The binder covers a patch of strands and loops on an acyl-CoA thioesterase from Alphaproteobacteria, a surface where hydrophobic side chains lie among several arginines. All structures and binding effects described here are inferred by computation rather than measured.

The target sequence is: MSEYYEQPLPIRTYDIDFAGIVSNIVFIRWLEDLRLGLLDEAYPLIRALAEDIAPILLSTRISYRRPVTIADPLVGRMRVAGLTRVRWRLAAEFSVNGAVHAEAEQEGLFMRLSTRRPIAIPEPIRRWHSG

The starting design, a 94-residue minibinder, is: MLKLKIDASDFKSKEEAAEFFDLAFDILFADDKEEVEEAKKKARKLGNTKIVTEYAEALYKIRKENGLSPDDDNEDALDAMNQLMKILQKLENQ

Folding the sequences together gives this model.
């Protein structure tokens, strides 16, 4: 099982609707935060860009199980759930006190920036997933 | 430019389309000739329609005629991967 990247996710007044519940769209931003944090541990975005490589998302799926409110100590975590030669799948959970309030799955690939050609999953990602 | 058109409806499921995407990548860009041939064989078995099988043959032809390798950038190969990527995005968002 691959390692989770995890971070606290502060909730701000502009993240909630008038009912005091975090808006669904905010979770998309948090998924990006988690993905960037995961990349920093495995294959930093700045290094990838310097090597003419960029991550590209193909899809996102989110399931909202329980509402999250401004007082909740929200934690997000993300792991590489699977790899093929060219695609990677990410699994994420959003938890309050150990209870999952939302979960997500993302799928993507990496591209050579200059040509926009899909490439094999970079070795740093593959090593991080296996190690 | 690749003339053969493939669409999301040519696949039974998003899982089948994703598998075909992976096979297409190997047909066009894998270093190992055995991996290319294996990917071609799998793509033929995966095809539930004539168009999917013909598309796999067209990808193989692109590779053979253009001497593609992992570092080669061919417009027909890029167009093929872009078509398949759009299909994946469409199916994943349904």
């Amino acid at each position: 099982m691959s390692e989770y990247y995890e971070q606290p996710l502060p909730i701000r007044t502009y993240d909630i609707d008038f009912a005091g519940i975090v808006s669904n769209i905010v979770f998309i931003r948090w998924l990006e935060d988690l993905r960037l944090g995961l990349l920093d541990e495995a294959y930093p975005l700045i290094r990838a860009l310097a090597e003419d490589i960029a991550p590209i998302l193909l899809s996102t799926r989110i399931s909202y199980r329980r509402p999250v409110t401004i007082a909740d100590p929200l934690v997000g975590r993300m792991r590489v759930a699977g790899l093929t030669r060219v695609r990677w799948r990410l699994a994420a959970e959003f938890s309050v006190n150990g209870a999952v309030h939302a979960e997500a799955e993302q799928e993507g690939l990496f591209m050579r920036l200059s040509t926009r050609r899909p490439i094999a999953i970079p070795e740093p990602i593959r090593r991080w997933h296996s190690g | 430019m690749l003339k053969l058109k493939i669409d999301a409806s040519d696949f039974k499921s998003k899982e089948e389309a994703a598998e075909f995407f992976d096979l297409a990548f190997d047909i066009l860009f894998a270093d190992d000739k055995e991996e290319v041939e294996e990917a071609k064989k799998k793509a033929r078995k995966l095809g539930n329609t004539k168009i999917v099988t013909e598309y796999a043959e067209a990808l193989y032809k692109i590779r053979k005629e253009n001497g593609l390798s992992p570092d080669d950038d061919n417009e027909d190969a890029l167009d093929a991967m872009n078509q398949l990527m759009k299909i994946l995005q469409k199916l994943e968002n349904q």

On the binder's first helix, Phe21 and Phe25 lie against target Val86 and its neighbours. Nearby, binder Asp22 forms a salt bridge with target Arg87, while binder Asp26 and Glu35 pair with target Arg85. The fourth helix runs from target Arg117 across to Leu58 and Ser59. Each trial makes substitutions in the best binder so far, called the template.

Trial 1 brings A18D/F25V/P70Y/E92T, and its predicted consequence for complex formation is a large loss. In the template, Phe25 rests against target Arg85, Val86, Ile119 and Ala120. Valine may be too short to fill that space, but the variant has no reliable placement on the target, and the other substitutions could share the blame.

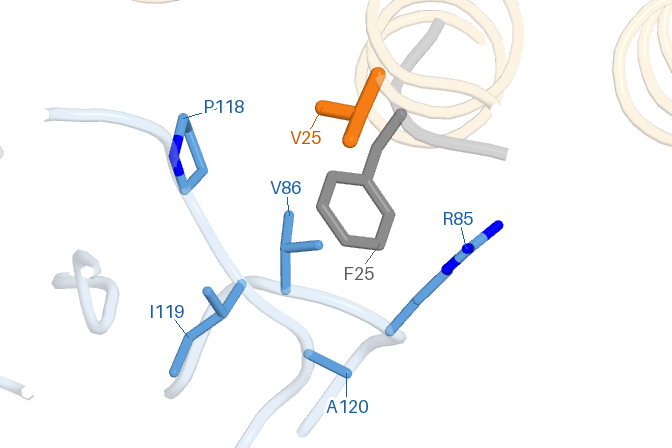
F25V beside target Arg85, Val86, Ile119 and Ala120, with the old side chain gray, the new one orange and target residues blue. In every panel, a dashed line is a polar contact in that particular model; the discussion ignores those that don't recur across predictions.

With F25I/Q89E in place, the binder of trial 2 is predicted to fall far short of the template. Its position on the target becomes uncertain. Isoleucine keeps position 25 hydrophobic but lacks the flat ring, while glutamate puts a charge where Gln89 meets target Leu58. Either could be costly.

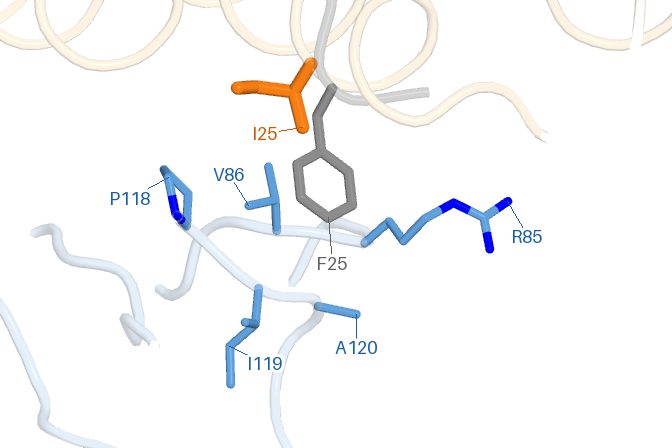
F25I near target Arg85, Val86 and Ile119, with the variant laid onto the earlier design's pose.

My read on the prediction for R44Y/D71E, trial 3, is probably no real difference in affinity. Position 44, on the second helix, has no steady target contact in either form, and loop position 71 only grazes target Arg112 and Arg117 with either acid. The backbone of binder Asp72 gains a hydrogen bond to target Arg117, but the template stays.

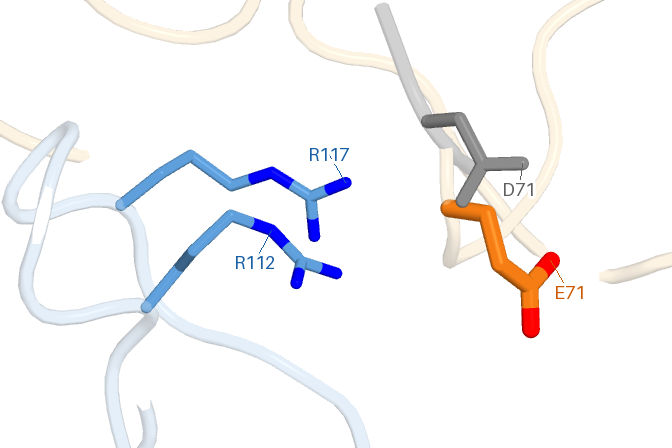
D71E alongside target Arg112 and Arg117.

The binder bearing F21D/D73N/M85I/E92V, in trial 4, is expected to stick far less well than the template. Phe21 normally nestles against target Val86, Arg87 and Leu109, so aspartate would trade a broad nonpolar contact for a charge that is costly to bury. That is only a plausible cause, since several positions change and no dependable complex emerges.

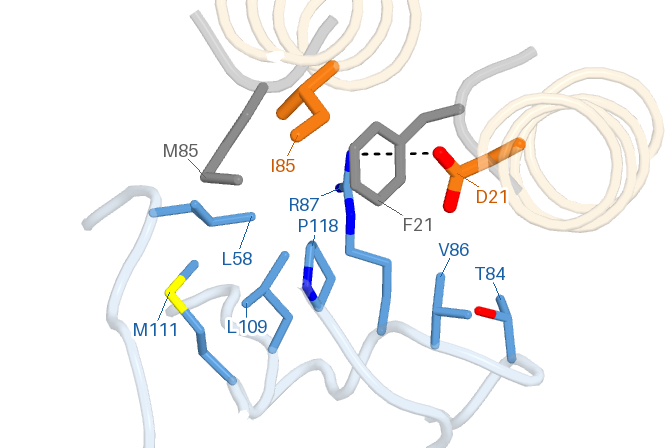
F21D/M85I with target Leu58, Val86, Arg87, Leu109 and Met111.

For F25L/F29Y/D73S/L78S, trial 5, the computed effect on binding is a large loss. The variant cannot be placed with confidence. It gives up the ring at position 25 and also makes positions 29 and 78, which both lean on target Arg117, more polar. Lost nonpolar packing is a reasonable suspect.

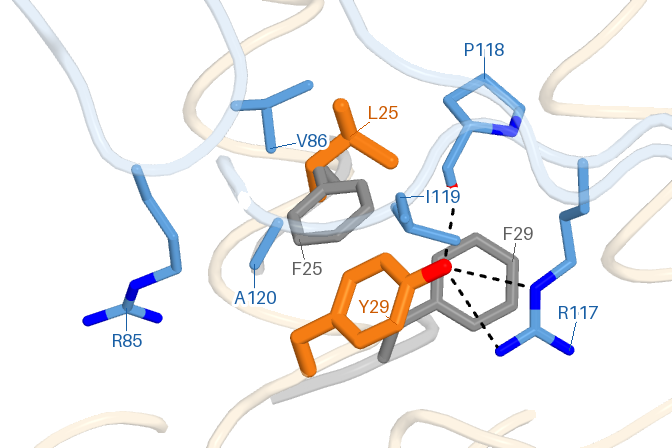
F25L/F29Y near target Val86, Arg117, Pro118 and Ile119.

With F29W/L78I, trial 6, the modelled binder outbinds the template. Trp29 keeps the contact with target Arg117, and its larger ring also reaches target Pro118. Binder Ile78 stays against that arginine, whose long carbon stem can support hydrophobic packing. Elsewhere, binder Gln89 gains a hydrogen bond to the backbone of target Leu57. The substitutions share the credit, and both are carried forward.

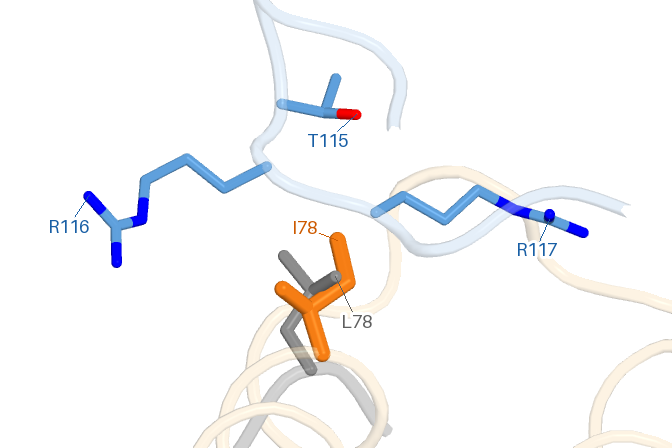
L78I beside target Thr115, Arg116 and Arg117.

Trial 7, F25I/E35Q, reads as a large loss in predicted affinity. It removes the Phe25 ring, which now also touches target Pro118, and the charge that lets binder Glu35 pair with target Arg85. No trustworthy binding arrangement remains. Every aliphatic replacement at position 25 has accompanied a large loss, which suggests that shape matters there, though none comes alone.

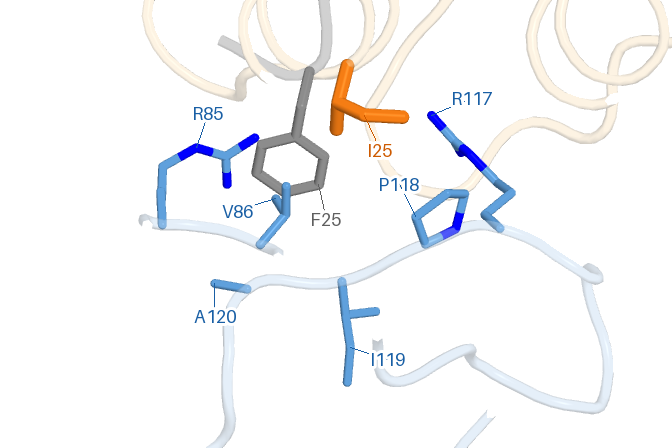
F25I among target Arg85, Val86, Pro118 and Ile119.

Carrying F25Y/M85I, the binder of trial 8 is predicted to hold the target better than the template does. Tyr25 preserves most of the ring's packing and adds a hydrogen bond to the backbone of target Ala120, a natural job for its hydroxyl. Binder Ile85 keeps target Leu58 and Leu109 but loses Met111. Binder Phe21, Asp22 and Leu88 gain packing against target Pro118, Arg87 and Leu58, respectively. The hydrogen bond is an attractive explanation, but its effect is not isolated. Both substitutions enter the template.

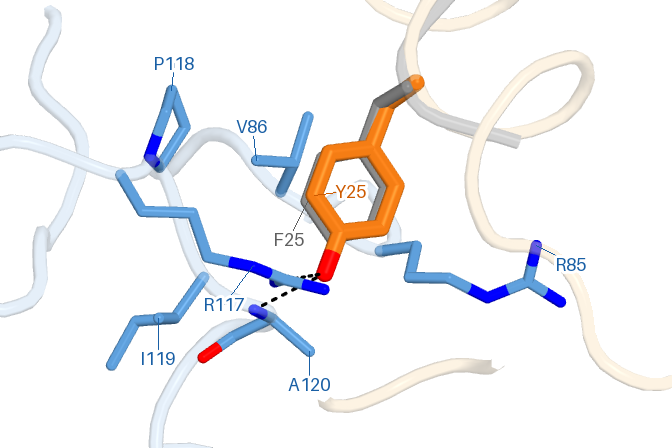
F25Y with target Arg85, Val86, Pro118, Ile119 and Ala120.

Trial 9 makes D71Q/I78E, and the predicted consequence is a loss in binding. Gln71 brushes target Arg117 but no longer Arg112. Binder Glu78 still lies against target Arg117 without forming a salt bridge, so it may pay for shedding water and get little back. Elsewhere, binder Lys14 gains a hydrogen bond to target Ser59, and binder Ile85 leaves target Leu58.

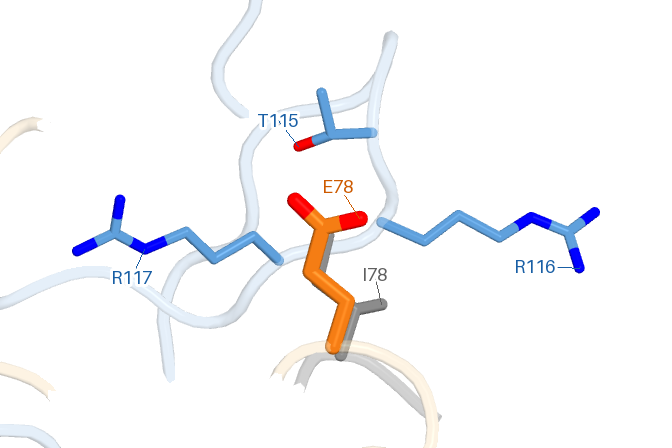
I78E next to target Thr115, Arg116 and Arg117.

With D26W/L88E in place for trial 10, the binder is expected to underperform the template by a wide margin. Tryptophan cannot keep the salt bridge from Asp26 to target Arg85, and glutamate brings a charge to where binder Leu88 meets target Leu58. The new complex is too uncertain to show which matters more.

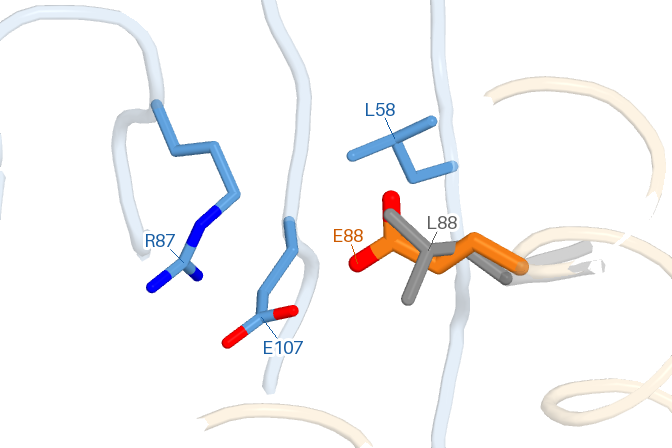
L88E near target Leu58, Arg87 and Glu107, with the variant laid onto the earlier design's pose.

My read on A18P/L88M, trial 11, is that predicted affinity hardly moves. Pro18 makes fuller contact with target Arg87 than alanine does, and binder Met88 takes over leucine's contact with target Leu58, although binder Ile85 loses its own. An added contact need not improve a design, and the template is kept.

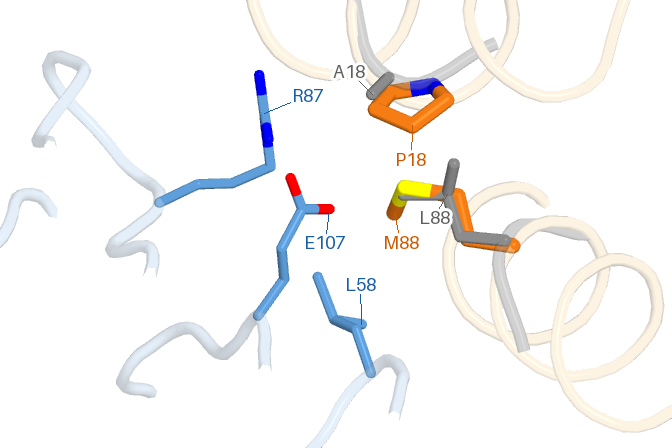
A18P/L88M with target Leu58, Arg87 and Glu107.

The binder bearing F21A/D72Y, trial 12, is predicted to stick far worse than the template. Ala21 loses the ring's contacts with target Val86, Arg87, Leu109 and Pro118. The binder shifts, and its Asp22 loses the salt bridge to target Arg87. Binder Tyr72 finds target Ile56, Met111 and Pro118, plus a backbone hydrogen bond with target Arg116, but these apparently do not compensate.

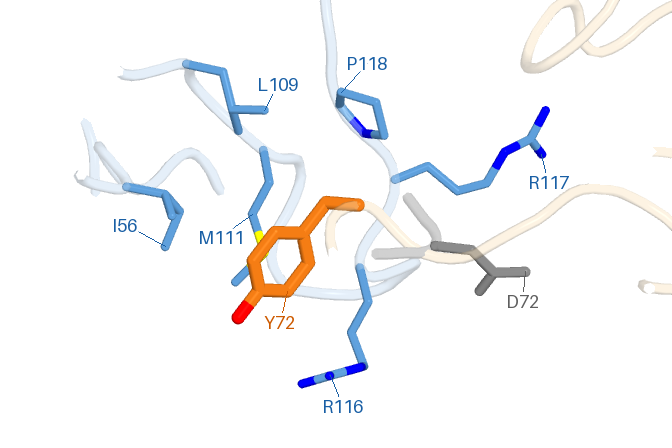
D72Y near target Ile56, Met111, Arg116 and Pro118, with the old binder laid onto the new pose.

For F21W/D73R, trial 13, the modelled result is a large loss in binding. Trp21 touches the same residues as phenylalanine, though its bulk may fit less well. Arg73 forfeits the salt bridges that the template's Asp73 makes with target Arg112 and Arg117, and brings a like charge toward them. The fourth helix also loses contacts with target Leu57 and Leu58. Crowding, repulsion or both could be responsible.

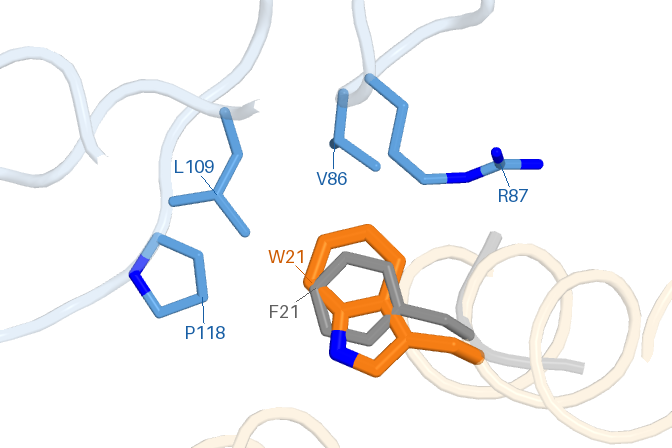
F21W against target Val86, Arg87, Leu109 and Pro118.

With D26I/D71E, trial 14, the binder roughly matches the template in computed binding. Ile26 gives up the salt bridge and only skims target Arg85, while binder Glu71 remains at the fringe of target Arg112 and Arg117. That salt bridge seems dispensable, which casts more suspicion on L88E or tryptophan's bulk in trial 10. Neither substitution is retained.

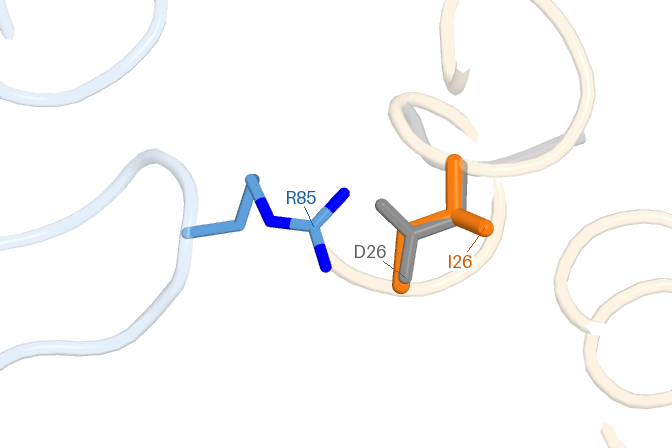
D26I beside target Arg85.

I read L88M/E92M, trial 15, as making no real difference to predicted affinity. The methionines keep contact with target Leu58 and Ser59, respectively. The hydrogen bond from binder Glu92 to the backbone of target Thr60 disappears, along with some packing elsewhere, while binder Asn93 gains one to the backbone of target Leu58. These changes may offset each other, and the template stands.

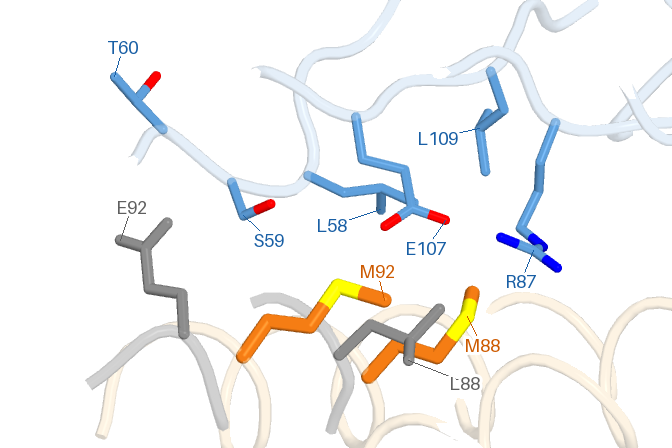
L88M/E92M along target Leu58, Ser59, Thr60 and Glu107.

Bearing K14Y/D72S/K90E/E92A, the binder of trial 16 is expected to grip better than the template. Where Lys14 scarcely reaches target Ser59, tyrosine lies against it and target Glu107, and hydrogen-bonds to the latter. Binder Ala92 still touches target Ser59; it loses the bond to target Thr60 but removes an acid that starts out near target Glu107. Binder Ser72 keeps the backbone bond to target Arg117, position 90 makes no steady contact, and binder Asn82 gains a hydrogen bond to target Arg116. All the substitutions go forward, with their contributions unresolved.

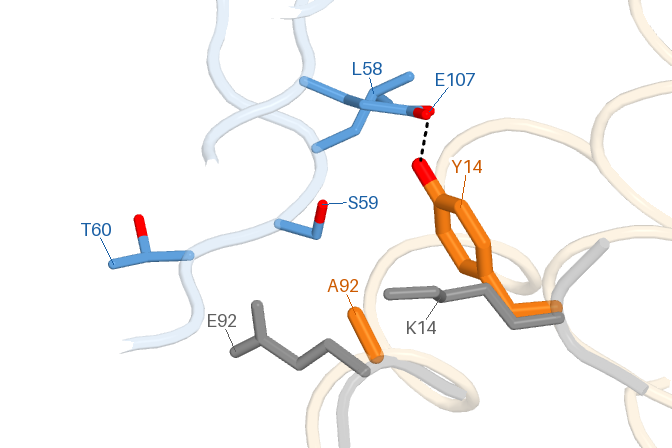
K14Y/E92A with target Leu58, Ser59, Thr60 and Glu107.

Trial 17 introduces D26I/Q89K, with essentially no predicted consequence for complex formation. Position 26 again loses its salt bridge to target Arg85. Binder Lys89 makes only glancing contacts, in place of glutamine's packing against target Leu58 and hydrogen bond to the backbone of target Leu57. The contacts do not explain why these losses cost so little. The template is unchanged.

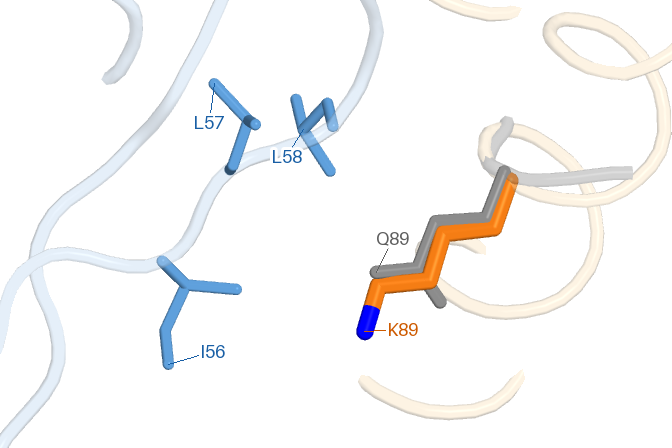
Q89K beside target Ile56, Leu57 and Leu58.

With A18G/D73Y in place, trial 18 is predicted to match the template. Gly18 exchanges side-chain contact with target Arg87 for a backbone hydrogen bond. Binder Tyr73 rests on target Thr115, without the salt bridges to target Arg112 and Arg117, so losing those bridges is unlikely to explain trial 13 by itself. These substitutions are not carried forward.

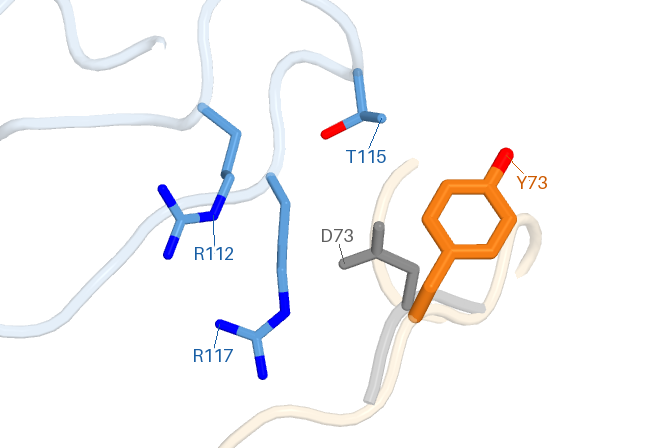
D73Y near target Arg112, Thr115 and Arg117.

The best design overall comes from trial 16. It carries K14Y/F25Y/F29W/D72S/L78I/M85I/K90E/E92A, has a confidently modelled interface, and is predicted to bind far better than the starting design.

Its sequence is: MLKLKIDASDFKSYEEAAEFFDLAYDILWADDKEEVEEAKKKARKLGNTKIVTEYAEALYKIRKENGLSPDSDNEDAIDAMNQLIKILQELANQ

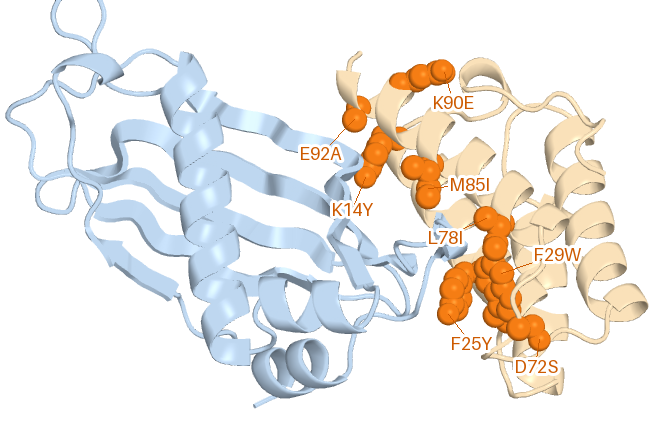
The whole final complex, with the target pale blue, the binder pale orange and side chains that differ from the start as orange spheres.

Against this target, the predictions favor aromatic rings along the binder's first helix. Phenylalanine at 21 and tyrosine at 25 appear to carry the interface around target Val86 and Pro118, with the tyrosine also bonding to the target backbone. Tryptophan at 29, against target Arg117, and tyrosine at 14, against target Ser59 and Glu107, each belong to a favored combination. On the fourth helix, the predictions favor hydrophobic side chains at 78, 85 and 88, facing target Arg117, Leu109 and Leu58, and accept alanine or methionine at 92.

Acids at binder positions 22, 26, 35 and 73 complement the target's arginines, although those at 26 and 73 can be replaced at little predicted cost. The disfavored variants include those that remove the ring at 21 or 25, put glutamate at 78 or 88, or combine a larger ring at 21 with a positive charge at 73. Because substitutions always come in groups, these preferences are inferences, best supported for keeping the rings at 21 and 25.